Substitutions in an antibody Fv against antibiotic biosynthesis monooxygenase

The target was antibiotic biosynthesis monooxygenase from an Alphaproteobacteria bacterium: MGGEPMLIVTGEIEIDPAAAEALRAAALPMMEATAREPGCRFYRFYQDVGRPGVFRVYEEWESQADLDAHMTTPHMAEWRRALGEIGVRRRQVRILSGATVREL

The starting Fv, numbered sequentially along each chain, was: VH: EVQLVESGGGLVQPGGSLRLSCAASGFTFSEYVFHWVRQAPGKGLEWVAYINLEFDSTSYADSVKGRFTISADTSKNTAYLQMNSLRAEDTAVYYCARGLRYRPFVFGYWGQGTLVTVSS VL: DIQMTQSPSSLSASVGDRVTITCRASQSISNALAWYQQKPGKAPKLLIYSASKLQSGVPSRFSGSRSGTDFTLTISSLQPEDFATYYCQQLYYSSPTLTFGQGTKVEIK

All structures and binding effects here were computed rather than measured, and they may be mistaken.

The first design changed A to S at position 32 and S to N at position 50, both in VL. The interface was predicted to become stronger. VL S50 had only grazed P38 in a target loop, whereas the longer asparagine lay against it and hydrogen-bonded to its backbone, a plausible source of the gain. VL S32 added faint contact with target R36 and P38. This became the working design.

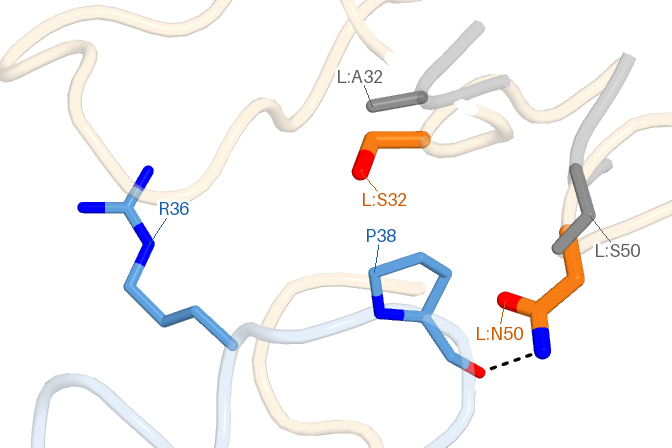
VL S50N and A32S are shown near target R36 and P38, with old side chains gray, new ones orange and target residues blue. Each close-up shows one of several predicted models, with close polar atoms joined by dashes; the text follows the consensus of the predictions, so the two can differ.

Next came F to P at VH position 55 and L to R at VL position 98. We would expect much weaker binding than the working design's, and no reliable complex emerged. VH F55 had covered L28, M31 and E32 on a target helix, which proline's small ring could hardly do. VL L98 had sat at the edge of target R36, so arginine there may have added repulsion.

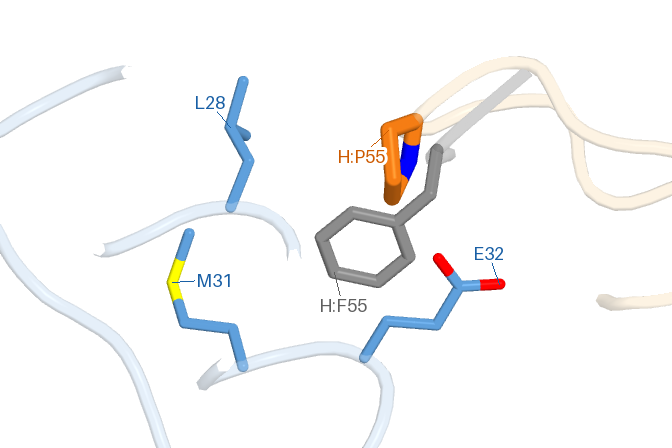
VH F55P is overlaid on the earlier pose beside target L28, M31 and E32.

Changing P to T at VH position 104 and N to R at VL position 50 was expected to leave affinity about the same. VH T104 gave up a marginal contact with target A35. VL R50 lost the hydrogen bond to target P38 but still rested on that residue, reached E62 and formed a salt bridge with D66. The trade apparently evened out, and neither substitution was kept.

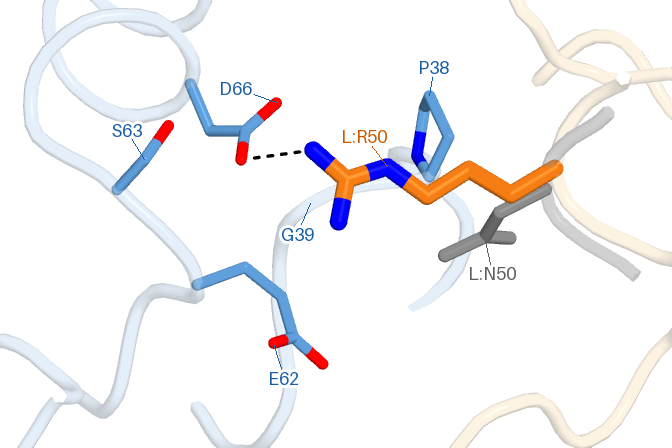
VL N50R is shown with target P38, E62 and D66.

With Y to W at position 92 and S to A at position 95, both in VL, the Fv was predicted to bind more weakly. Both positions hydrogen-bonded to target R36 through their backbones, before and after, so the contacts did not explain the loss.

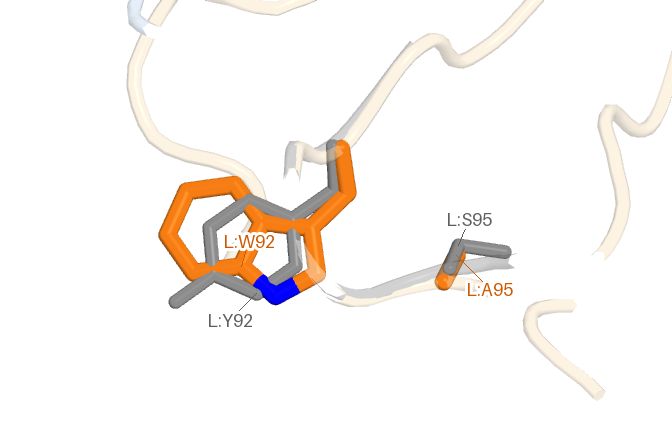
VL Y92W and S95A are shown, with no target residue near enough to draw.

After F to D at VH position 105, N to M at VL position 31 and N to L at VL position 50, the model showed a loss in affinity. VH D105 still lay against target R36 and added a salt bridge, and new contacts appeared at target E32. However, VL M31 let go of target P38, VL L50 could not hydrogen-bond to it, and VH R103 lost its salt bridge with target E62. Those losses seem to have outweighed the gains.

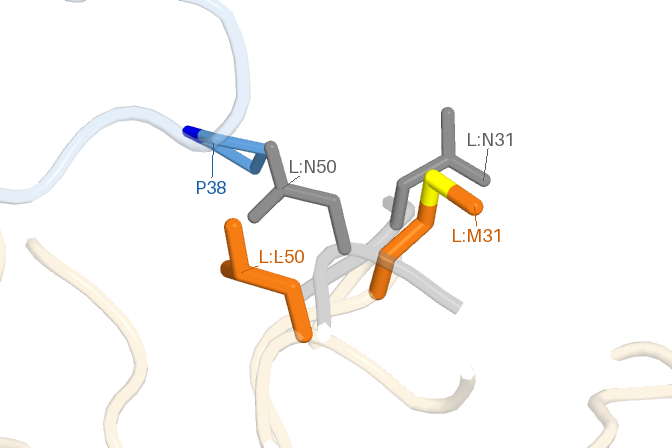
VL N50L and N31M are shown around target P38.

In the model, N to L at position 50 and K to Y at position 53, both in VL, left the Fv far worse at binding, with no convincing placement on the target. VL N50 had hydrogen-bonded to target P38, and VL K53 had lain just within reach of target E62. Removing both an amide and a positive charge may have suited this acidic edge poorly.

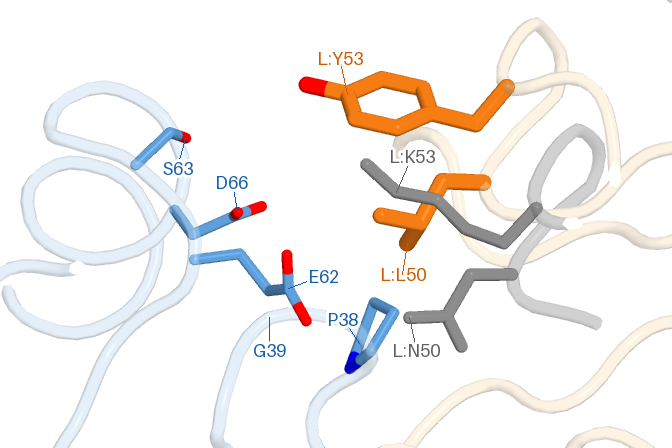
VL N50L and K53Y are shown near target P38, E62 and D66.

Under R to S at VH position 103, F to W at VH position 105 and S to T at VL position 30, the computed interface grew stronger. Like the phenylalanine before it, VH W105 lay against target R36, and its larger ring may have made a better partner for arginine's flat, charged tip. VL position 30 still only brushed target P38. The gain came despite losing the salt bridge from VH R103 to target E62, along with hydrogen bonds from VL N50 to target P38 and VL Y93 to target R36. No single substitution could be credited, and all three joined the working design.

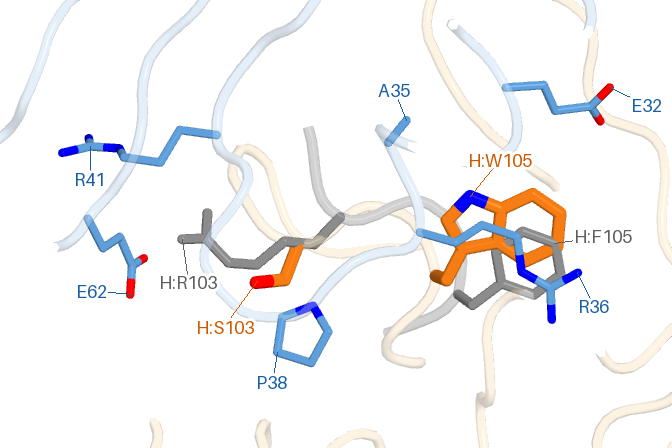
VH F105W and R103S are shown with target R36, R41 and E62.

For Y to Q at VH position 102, N to I at VL position 31 and K to H at VL position 53, we would expect weaker binding. VH Q102 stayed against target R41, though without an aromatic ring, and VL I31 stayed against target P38. The clearest loss was the salt bridge that VL K53 made with target E62 in the working design, which the shorter, mostly neutral histidine did not replace.

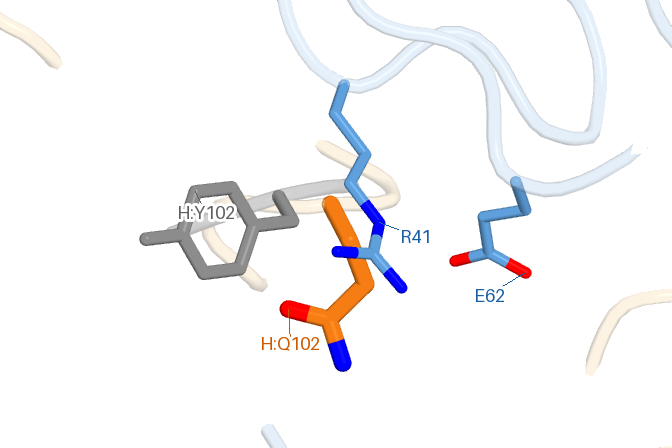
VH Y102Q is shown beside target R41 and E62.

Changing Y to R at VH position 102 and N to S at VL position 50 was also expected to lower affinity. VH R102 gained a salt bridge with target E60, but brought a positive charge close to target R41, where tyrosine had been a neutral neighbor. VL S50 only skimmed target P38 and G39. Either the repulsion or the looser fit could have been responsible.

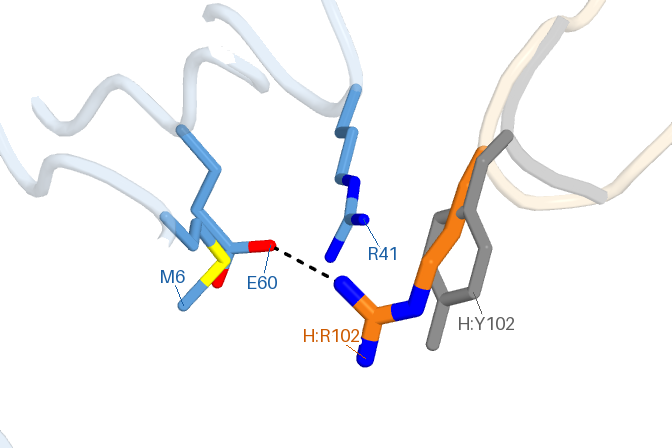
VH Y102R is shown with target M6, R41 and E60.

A design with P to I at VH position 104 and Y to P at VL position 92 was predicted to bind far more weakly, and its position on the target was uncertain. VH P104 had scarcely met target A35, while VL Y92 had made a backbone hydrogen bond to target R36. Proline restricts backbone shape and may have distorted that VL loop, though the isoleucine could also have contributed.

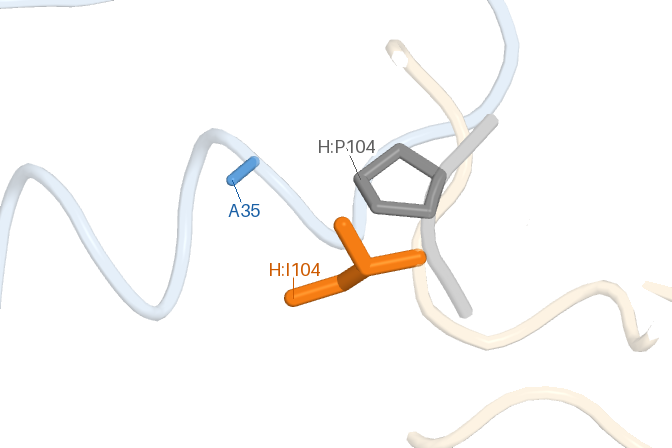
VH P104I is overlaid on the earlier pose next to target A35.

After L to K at position 100 and P to R at position 104, both in VH, the model showed a gain in affinity. VH position 100 had no lasting contact with the target either way, and VH position 104 merely exchanged a light touch on target A35 for one on F42. The contacts offered no clear reason for the gain. Both substitutions entered the working design.

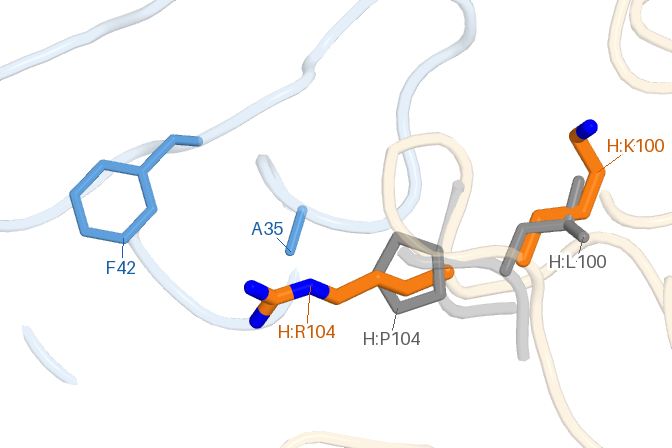
VH P104R and L100K are shown near target A35 and F42.

In the model, Y to R at VH position 50 and L to W at VL position 98 left the Fv much worse at binding, and no dependable pose was found. Both original residues had bordered target R36. Another positive charge and a bulky ring may have repelled and crowded that arginine.

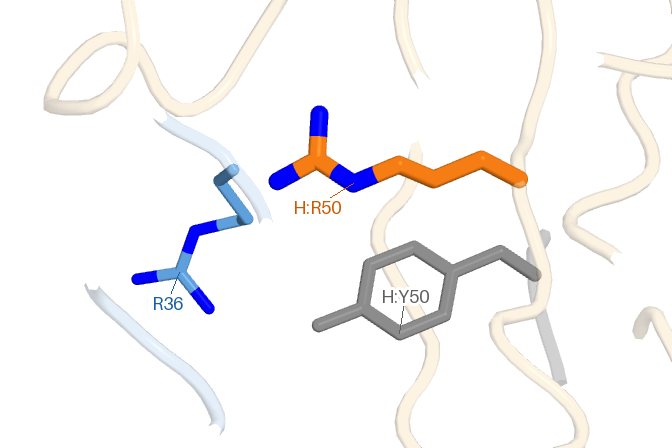
VH Y50R is shown next to target R36.

Under S to R at VH position 57 and Y to W at VL position 93, the interface was predicted to become far weaker. VH R57 replaced a hydrogen bond to target E32 with a salt bridge and also reached target P29. VL Y93 had nestled among target R36, E37, T73, P74 and H75, with its backbone hydrogen bond to R36 restored in the working design. Tryptophan kept all of this except the E37 contact, while VL N50 came away from target P38. The larger side chains may have shifted the fit, but these modest changes did not explain so large a drop.

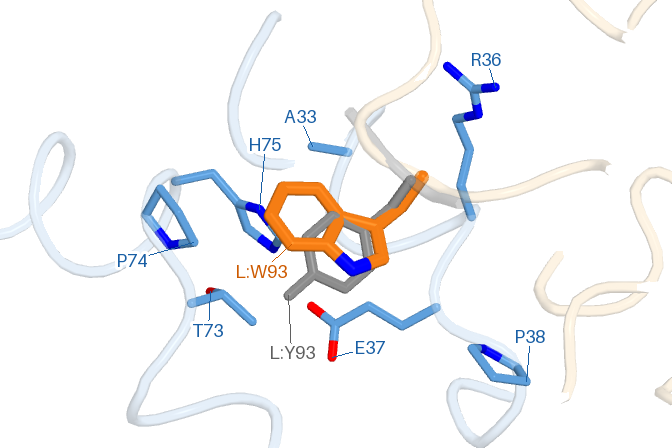
VL Y93W is shown among target R36, E37, T73, P74 and H75.

For S to L at position 57 and R to G at position 104, both in VH, we would expect weaker binding than the working design's. VH L57 touched target E32 but could not supply serine's hydrogen bond. VH G104 skimmed target A35 through P38, and VH Y102 gained contacts with target A35, F42 and Y43. The lost hydrogen bond or a floppier loop may have cost more than those contacts returned.

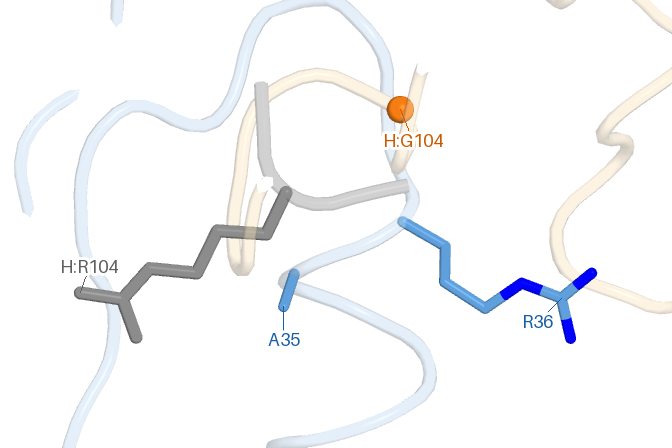
VH R104G is shown near target A35 and R36, with the old binder overlaid on the new pose.

Changing F to N at VH position 55, W to Q at VH position 105 and Y to A at VL position 93 was expected to lower affinity sharply, and no credible complex formed. These rings had covered target M31 and E32, target R36, and the target patch around P74, respectively. The smaller replacements probably left too little surface in contact.

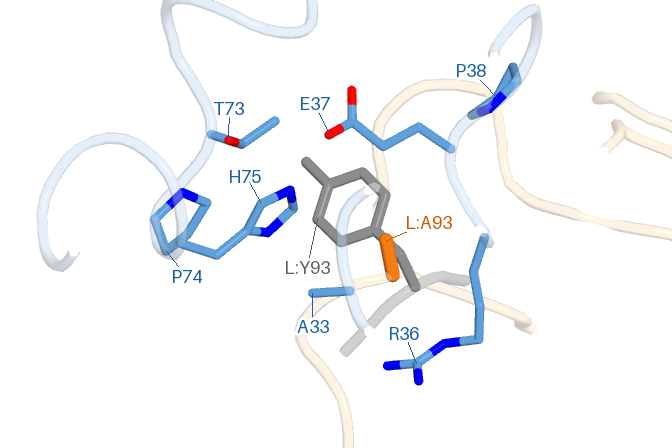
VL Y93A is shown with target R36, E37, T73, P74 and H75.

The best design overall carried VH L100K, R103S, P104R and F105W with VL S30T, A32S and S50N. It had a confidently modelled interface and was predicted to bind far better than the starting Fv: VH: EVQLVESGGGLVQPGGSLRLSCAASGFTFSEYVFHWVRQAPGKGLEWVAYINLEFDSTSYADSVKGRFTISADTSKNTAYLQMNSLRAEDTAVYYCARGKRYSRWVFGYWGQGTLVTVSS VL: DIQMTQSPSSLSASVGDRVTITCRASQSITNSLAWYQQKPGKAPKLLIYNASKLQSGVPSRFSGSRSGTDFTLTISSLQPEDFATYYCQQLYYSSPTLTFGQGTKVEIK

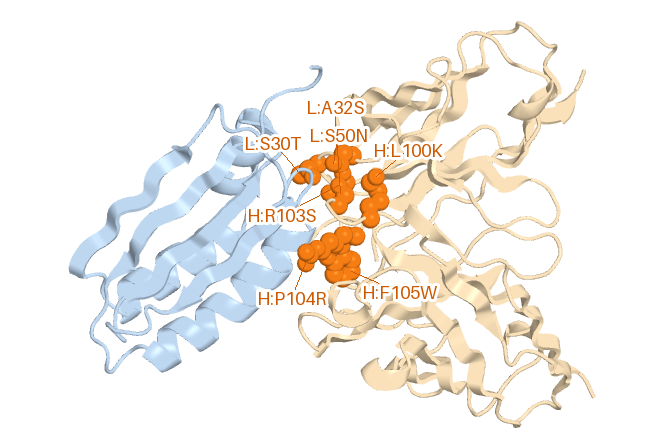
The whole final complex is shown with the target pale blue, the Fv pale orange and the substituted side chains as orange spheres.

Taken together, the predictions favored an interface built around target R36, with tryptophan at VH 105, tyrosine at VL 93 and backbone hydrogen bonds from VL 92, 93 and 95. They also favored aromatic rings at VH 55 against target M31 and E32, and at VH 102 against target R41. The polar partners in the best design were VH N52 and S57 for target E32, VH E54 for target R44 and VL K53 for target E62, with VL N50 resting on target P38.

Since substitutions always came in groups, the cautions were tentative. The predictions went against designs that stripped away those rings, put proline at VH 55 or VL 92, placed leucine at VL 50, or crowded target R36 and R41 with positive charge. A new salt bridge was never enough to raise predicted affinity in the designs that traded other contacts for one.